The target is a nuclear transport factor 2 family protein from Mycobacterium.

Target sequence: MIRPSFGDALRELLFCTHRTVDDVMDAFFDQAYQHRDNGKSYTRDEFAVLAATARSDIAHGDVYTLEEFRFWNRYAARLVVEVTKTGGSAHHVEVHVIGQYSIDGRFLRLSQARMSVPSVEFVVGDKLRAQPVA

Starting minibinder sequence: SKKSLLDRAIALAQRLAERRQNGDDDEEEIQKIRKEIAELYKKVGLDLGDYGQFFILEKFNFFN

Structure prediction before any mutation:
């Protein structure tokens, strides 16, 4: 993949039933990929294991990209993950991510931060591309 | 090797996801697989209760 959306990558990692986590990782993430989540660092293989584990608990969900910016090899996005655990309730998490692509266009490094959001606030269309501050 | 343990954990987690998606309700086998995944996490020093559980959703539930 060349300069993919993190929203697409995350949707495939968490919700795609037709591709293995290893196949998704190879398509979207560089072999030297590093992931940070709220200040904690994970190697590529650790990130893949966590994604695979999450898949085992997910019933369904989707990812909505609210904002996305690219400049040279730099990347930034704001997105909402809607997710329902097996036997559980739906939740919405707003994710802010910044990082960069590798020379071949896959994600090399991303740092993310998350917060919970109400679902009703992000479903408003073009008029509210960014979710309102709740 | 740490890589081979992580690869094993990925394979087991993917098998677990496939079983659930196919409606497999053998809870004894499911729990056996989950226990093996947890032991692999422990061997590689990866904390299952960590912020990586963001993908598992229990922290999402508790933060809202």
């Amino acid at each position: 993949m060349i300069r993919p959306s993190f929203g697409d990558a995350l949707r495939e990692l968490l919700f795609c039933t037709h591709r293995t986590v290893d196949d998704v990782m190879d398509a979207f993430f560089d072999q030297a990929y590093q992931h940070r989540d709220n200040g904690k660092s994970y190697t590529r293989d650790e990130f893949a294991v966590l994604a695979a584990t999450a898949r085992s608990d997910i019933a369904h969900g989707d990812v909505y990209t609210l904002e996305e910016f690219r400049f040279w090899n730099r990347y930034a996005a704001r997105l909402v993950v809607e997710v329902t655990k097996t036997g559980g309730s739906a939740h919405h998490v707003e994710v802010h991510v910044i990082g960069q692509y590798s020379i071949d266009g896959r994600f090399l490094r991303l740092s993310q931060a998350r917060m919970s959001v109400p679902s009703v606030e992000f479903v408003v269309g073009d008029k509210l591309r960014a979710q309102p501050v709740a | 090797s740490k890589k081979s343990l992580l690869d094993r954990a990925i394979a087991l987690a993917q098998r677990l996801a496939e079983r659930r998606q196919n409606g497999d309700d053998d809870e004894e086998e499911i729990q056996k697989i989950r226990k093996e995944i947890a032991e692999l996490y422990k061997k590689v020093g990866l904390d299952l209760g960590d912020y990586g559980q963001f993908f598992i959703l229990e922290k999402f539930n508790f933060f809202n």

Every structure described here, and every gain, loss or lack of change, is a computational estimate rather than a measurement.

The first candidate makes the mutation Q14Y in the starting binder, and the modelled interaction gets much weaker. Q14, on binder helix 1, only grazes target T20, V21 and D22. With tyrosine there, the binder has no reliable placement, perhaps because a rigid ring fits this spot poorly. The starting design remains the template, the best design so far and the one to which mutations are applied.

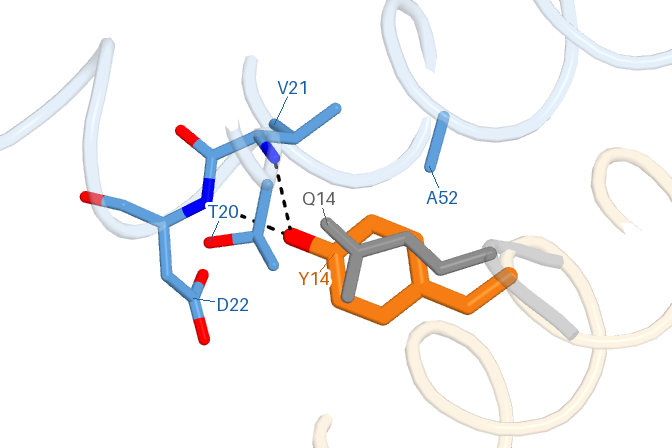
Q14Y beside target T20, V21, D22 and A52, with the old side chain in gray, the new one in orange and target residues in blue. Only one of the repeated predictions is pictured each time, with dashes for its possible hydrogen bonds; a bond that most other predictions lack is treated as absent in the text.

Q53M, on helix 3, is predicted to stabilize the complex. The glutamine has no lasting partner, whereas methionine lies against target H35, D37, Y42, F47 and L50 and makes a backbone hydrogen bond to R114. Binder F54 also gains target L10 and takes over L14 from binder F55. A flexible, nonpolar chain probably suits these aromatic and aliphatic surroundings better than an amide does. This candidate becomes the template.

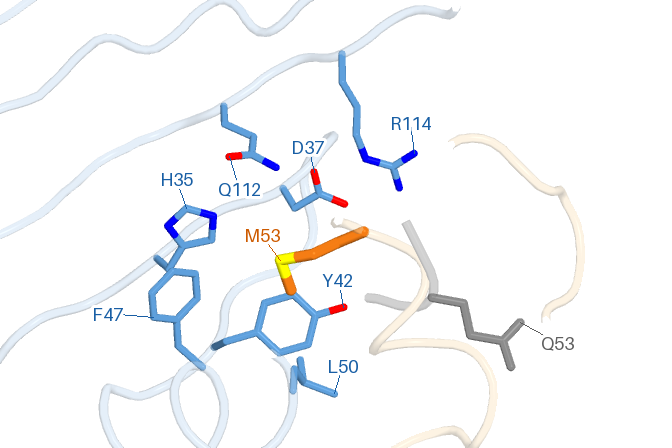
Q53M among target H35, D37, Y42, F47, L50 and R114, with the old binder overlaid on the new pose.

With D50V, also on helix 3, the modelled interface deteriorates sharply. The aspartate forms a salt bridge with target K40 and rests against Y42 and L50, while the valine variant finds no convincing binding mode. Valine cannot pair with lysine, so the missing charge is a likely cause. The template keeps D50.

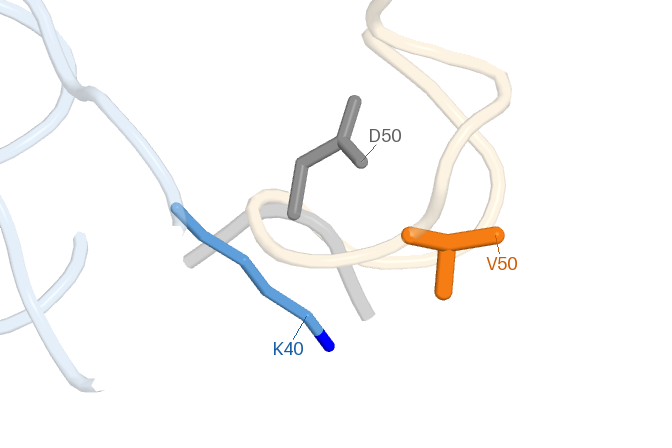
D50V near target K40, with the old binder overlaid on the new pose.

L16S+R20V+D50Y is predicted to destabilize the complex severely. In the template, binder L16 touches target S56, and binder R20 hydrogen-bonds to the S56 backbone and leans on target T86. The candidate cannot be placed with confidence. Removing the charge at binder position 50 again could be enough, though the two helix 1 mutations may contribute.

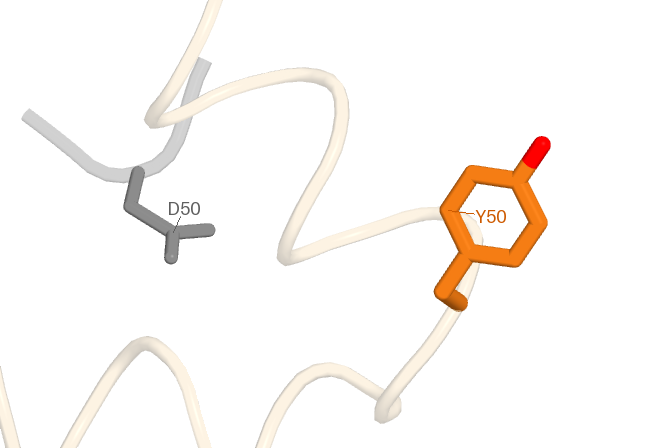
D50Y, with the old binder overlaid on the new pose.

For L16R+R20Y+Y41L, the modelled interaction is much weaker. Binder R16 gains hydrogen bonds to target S56 and a salt bridge with D57, while binder Y20 keeps only target T86. On helix 2, leucine still reaches target V49 but gives up the tyrosine's contact with L50 and its hydrogen bond to T53. The lost ring and hydroxyl may outweigh the new polar contacts, although Y41L is not tested alone.

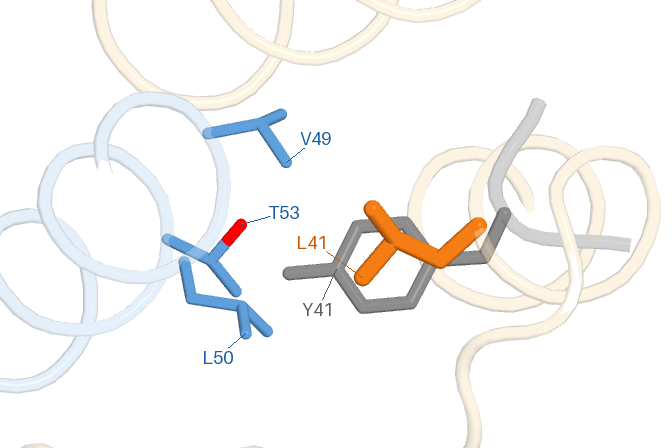
Y41L beside target V49, L50 and T53.

R20I+F55Q+F63R makes the modelled interface deteriorate badly, leaving no dependable pose. Binder F55 normally sits against target A54, I58, V83 and K85, a largely nonpolar patch that glutamine would probably cover poorly. R20I also removes the hydrogen bond to target S56, while binder F63, in a loop, has no regular contact to lose. Their separate effects are unknown.

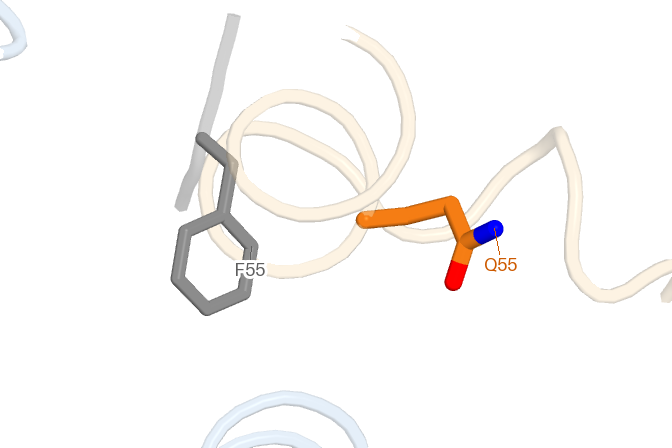
F55Q, with the old binder overlaid on the new pose.

I10M+I37N+L57Q is predicted to destabilize the complex strongly. Binder M10 covers the same target A48, V49 and A52 as isoleucine, and binder N37 and Q57 only brush the target. Binder F55 trades target A54 for V93. These modest changes do not explain the result; replacing two hydrophobic side chains with amides might disturb the binder's own packing.

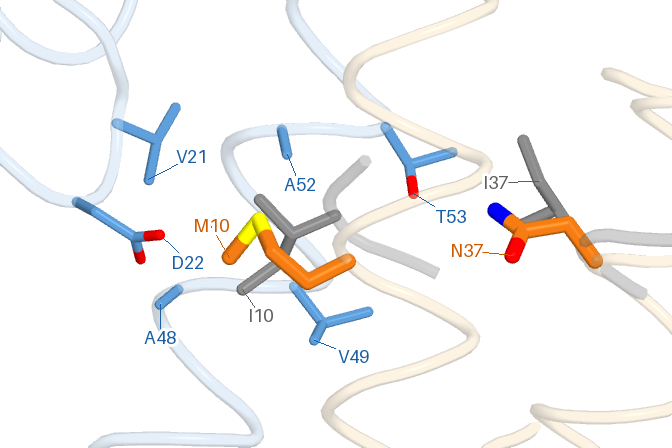
I10M and I37N with target V21, D22, A48, V49, A52 and T53.

After L6Y+L16F+R20L, the modelled interaction gets far weaker, and no trustworthy pose emerges. Rings replace the leucines that meet target D45 and V49 (binder L6) and S56 (binder L16), and leucine cannot supply R20's hydrogen bond. The extra bulk may stop helix 1 from seating properly.

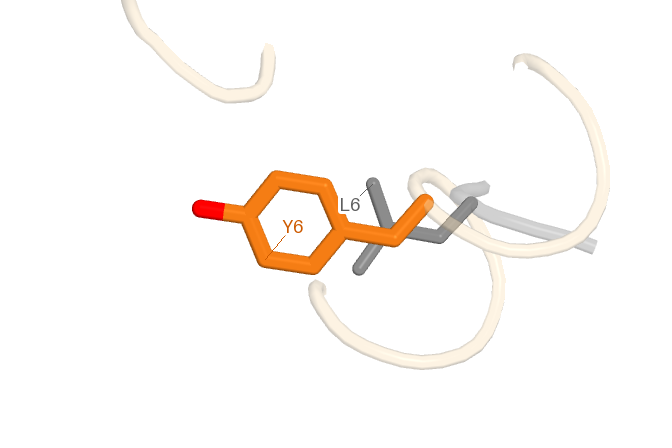
L6Y, with the old binder overlaid on the new pose.

With R20K+M53E+I56V, the modelled interface deteriorates greatly. Binder K20 keeps the hydrogen bond to target S56, and binder V56 gains packing against target V83 and V93. Binder E53 retains the backbone bond to target R114 but none of methionine's packing. That loss, with a negative charge introduced near target D37, is a plausible cause.

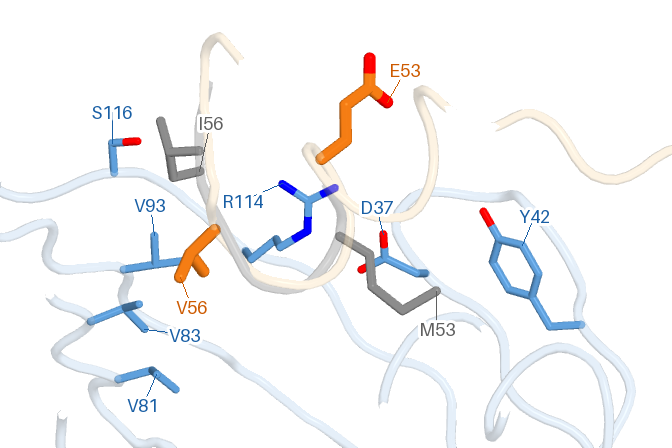
M53E and I56V with target D37, Y42, V83, V93 and R114.

A9M+Q21M+Y51M leaves the modelled interaction about as strong as before. On helix 1, M9 makes fuller contact with target V49, and M21 stays against target T17. On helix 3, M51 retains target T53 and A54 but loses L50 and the tyrosine's hydrogen bond to D57. The gains and losses may cancel, or each may be small. The template is unchanged.

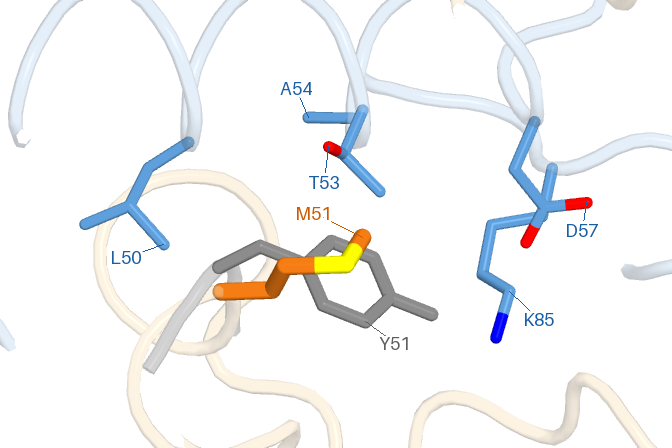
Y51M beside target L50, T53, A54 and D57.

With K3R+M53Q+F62R, the modelled interaction gets far weaker, and the binder's position becomes uncertain. M53Q undoes the methionine packing, F62R puts a charge where a loop ring rests on target T53, and K3R alters the partner of target D45 while keeping its charge. Since the starting design docks with Q53, the reversion alone seems insufficient to explain the lost pose.

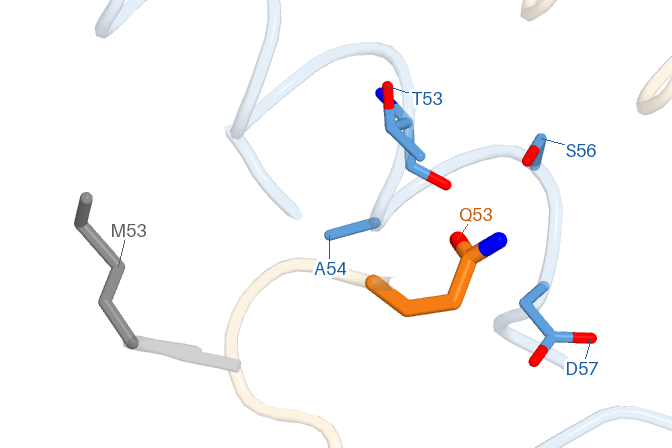
M53Q with target T53, A54, S56 and D57, and the old binder overlaid on the new pose.

K2R+Q14E+Q21R improves the modelled interface. Binder R2 preserves the salt bridge with target E46, and binder R21 still meets target T17. The new contacts come from binder E14, which forms a salt bridge with target R55, lies against V21 and hydrogen-bonds to its backbone. This makes Q14E the likeliest contributor, though it is not isolated. Binder M53 loses target H35. All three mutations enter the template.

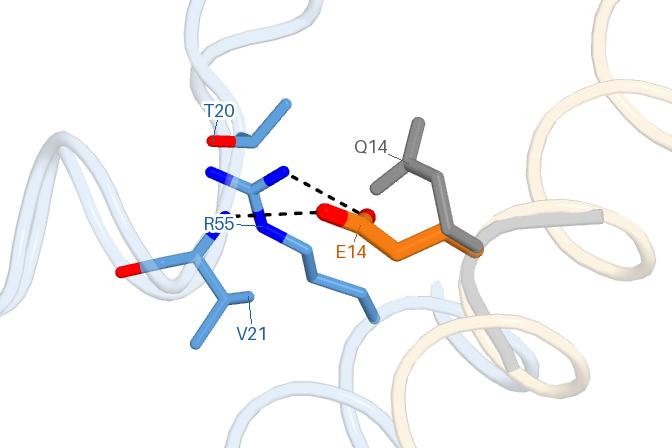
Q14E beside target T20, V21 and R55.

For R20K+K42E+I56G, the modelled interaction gets stronger. Binder K20 only skims the target, and position 42 has no lasting contact either way. In the loop, G56 exchanges isoleucine's contact with target H91 for a backbone hydrogen bond to S116. Binder F55 gains target D57, while M53 loses target F47. Glycine's flexibility may let the loop settle against the target strand, but the individual effects are unresolved. This candidate is the new template.

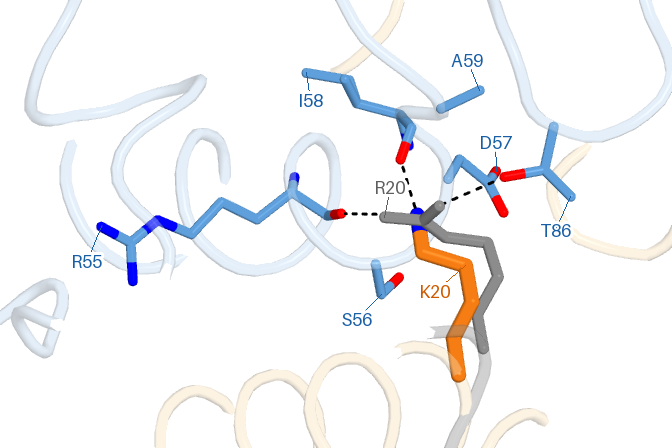
R20K near target R55, S56, D57 and T86.

L6M+G49D+F55T has little effect on the predicted stability of the complex. Binder M6 adds target E46 to D45 and V49, and binder D49 finds no regular partner. Threonine keeps target I58 and V83 but loses the rest of F55's contacts. Its methyl group may preserve enough nonpolar packing, or gains elsewhere may compensate. None of these mutations is kept.

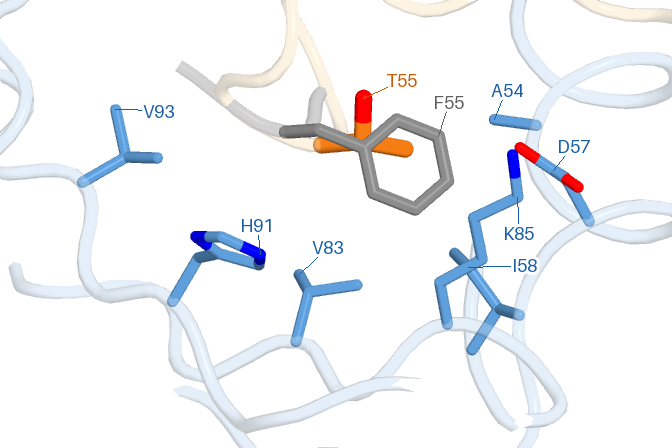
F55T among target A54, D57, I58, V83, K85 and H91.

With L6M+A17G+K32R, the modelled interface is essentially unchanged in quality. Binder M6 again adds target E46, G17 loosens the contact with target S56, and R32 makes no persistent contact. Methionine appears tolerated at position 6, with no demonstrated benefit, and the template stands.

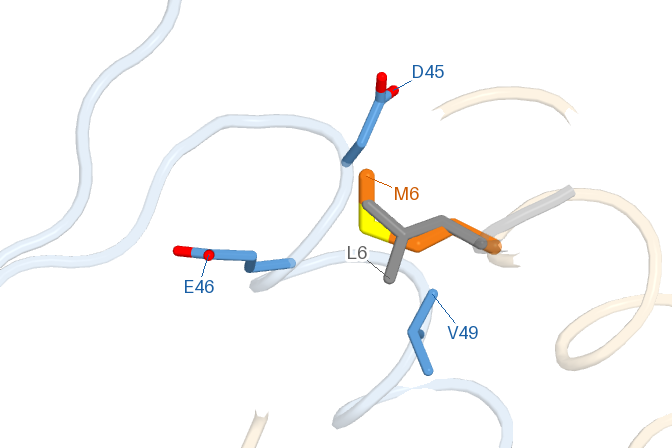
L6M beside target D45, E46 and V49.

M53Q+G56I+N64Y is predicted to destabilize the complex markedly, and the pose shifts. Binder Q53 meets target V93 and S116 instead of D37, Y42 and R114. Binder I56 touches target K85 but lacks glycine's bond to S116, and Y64 has no steady partner. Binder D50 also loses target Y42. Reverting positions 53 and 56 together probably unseats helix 3 and the following loop.

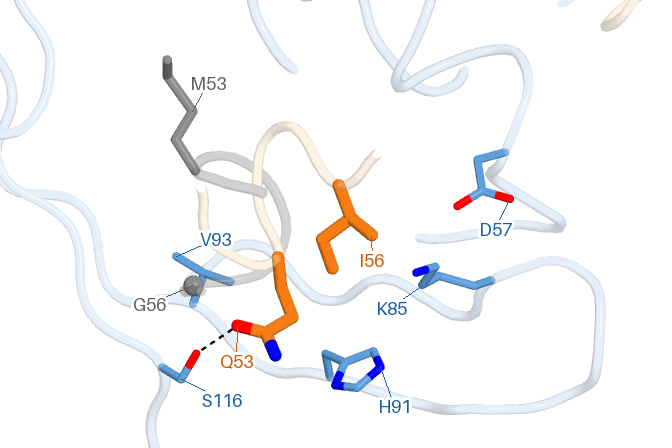
M53Q and G56I with target K85, H91, V93 and S116, and the old binder overlaid on the new pose.

K3R+L6H+I10Y makes the modelled interaction much weaker. Binder R3 keeps the salt bridge with target D45, but H6 and Y10 both lose target V49. The tyrosine also leaves target A48 and hydrogen-bonds to the backbone of V21 and D22, while binder E14 loses its packing against V21. The added hydrogen bonds seem a poor exchange for aliphatic cover over V49.

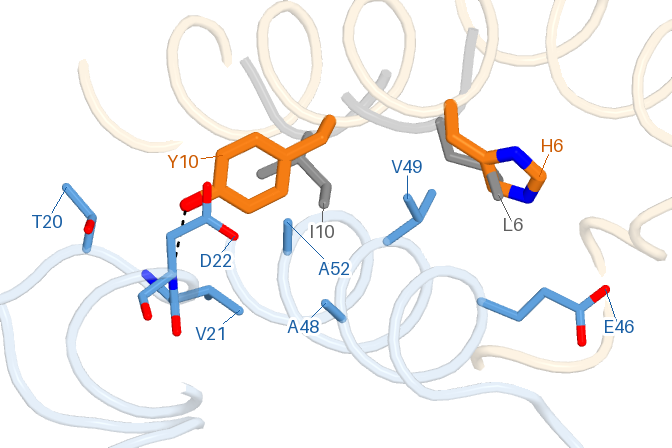
I10Y and L6H with target V21, D22, E46, A48, V49 and A52.

With E14D+L46D+F60V, the modelled interface deteriorates severely, and the binder has no credible placement. Aspartate at position 14 may be too short to reach target R55. L46D puts an acid where leucine lies against target Y42, E46 and L50, inviting repulsion from E46, and F60V removes a ring from target K85. Any of these could contribute.

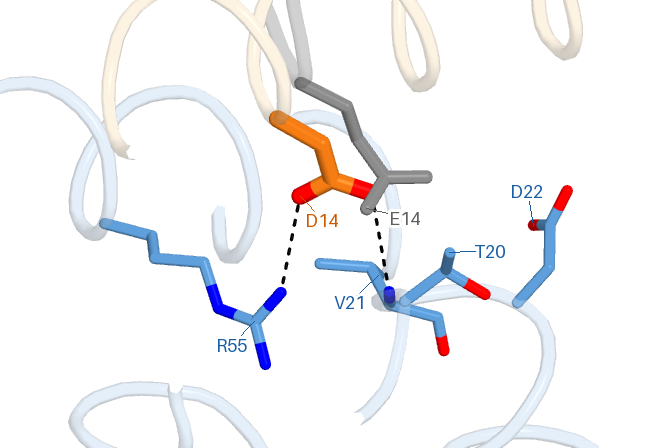
E14D near target T20, V21, D22 and R55.

Y51S+M53N+G56N is predicted to destabilize the complex greatly. Binder S51 keeps only target L50, N53 keeps only its backbone bond to target R114, and N56 loses the bond to target S116. Binder L46 and D50 also lose some packing. Short polar side chains probably leave helix 3 with too little surface against the target.

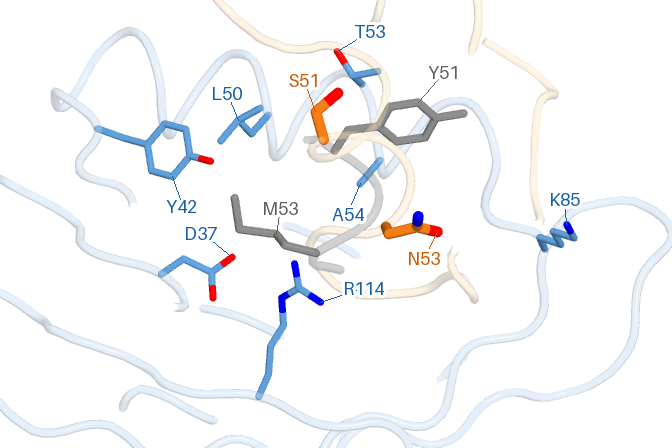
Y51S and M53N with target D37, Y42, L50, T53, A54 and R114.

The best design overall carries K2R+Q14E+R20K+Q21R+K42E+Q53M+I56G. Its modelled interaction is far stronger than that of the starting binder, and its interface is predicted with confidence.

Final minibinder sequence: SRKSLLDRAIALAERLAERKRNGDDDEEEIQKIRKEIAELYEKVGLDLGDYGMFFGLEKFNFFN

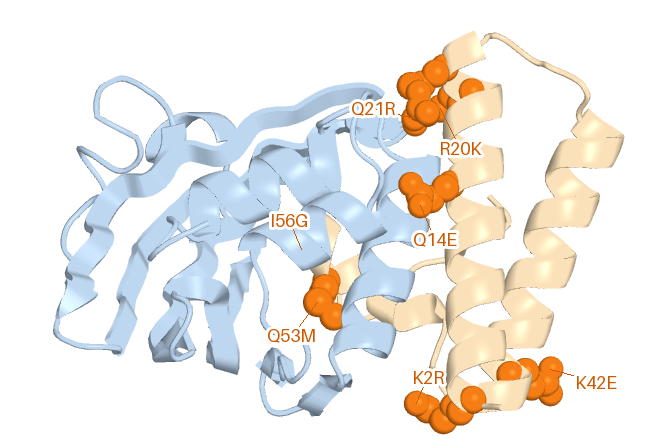
The final complex, with the target in pale blue, the binder in pale orange and side chains that differ from the start as orange spheres.

On binder helix 1, the predictions favor aliphatic side chains at positions 6 and 10 over target V49, positive charges at 2 and 3 facing target E46 and D45, and glutamate at 14 to reach target R55 and the V21 backbone. Binder Y41 and L46 extend the packing over target V49, L50 and Y42, with the tyrosine hydrogen-bonding to target T53.

On helix 3, the clearest preferences, each supported by a single mutation, are aspartate at 50 for target K40 and methionine at 53 beside target D37 and Y42. Binder Y51, F54 and F55 cover the surface around target L50, A54 and V83, although methionine at 51 and threonine at 55 are tolerated in combinations. Glycine at 56 accompanies a backbone bond to target S116.

The predictions argue against removing the charge at binder position 50 or placing tyrosine at 14. Less directly, since these mutations come in groups, they also disfavor rings at 6 and 10, leucine at 41, an acid at 46, and glutamate or asparagine at 53. New polar contacts do not appear to make up for lost nonpolar packing.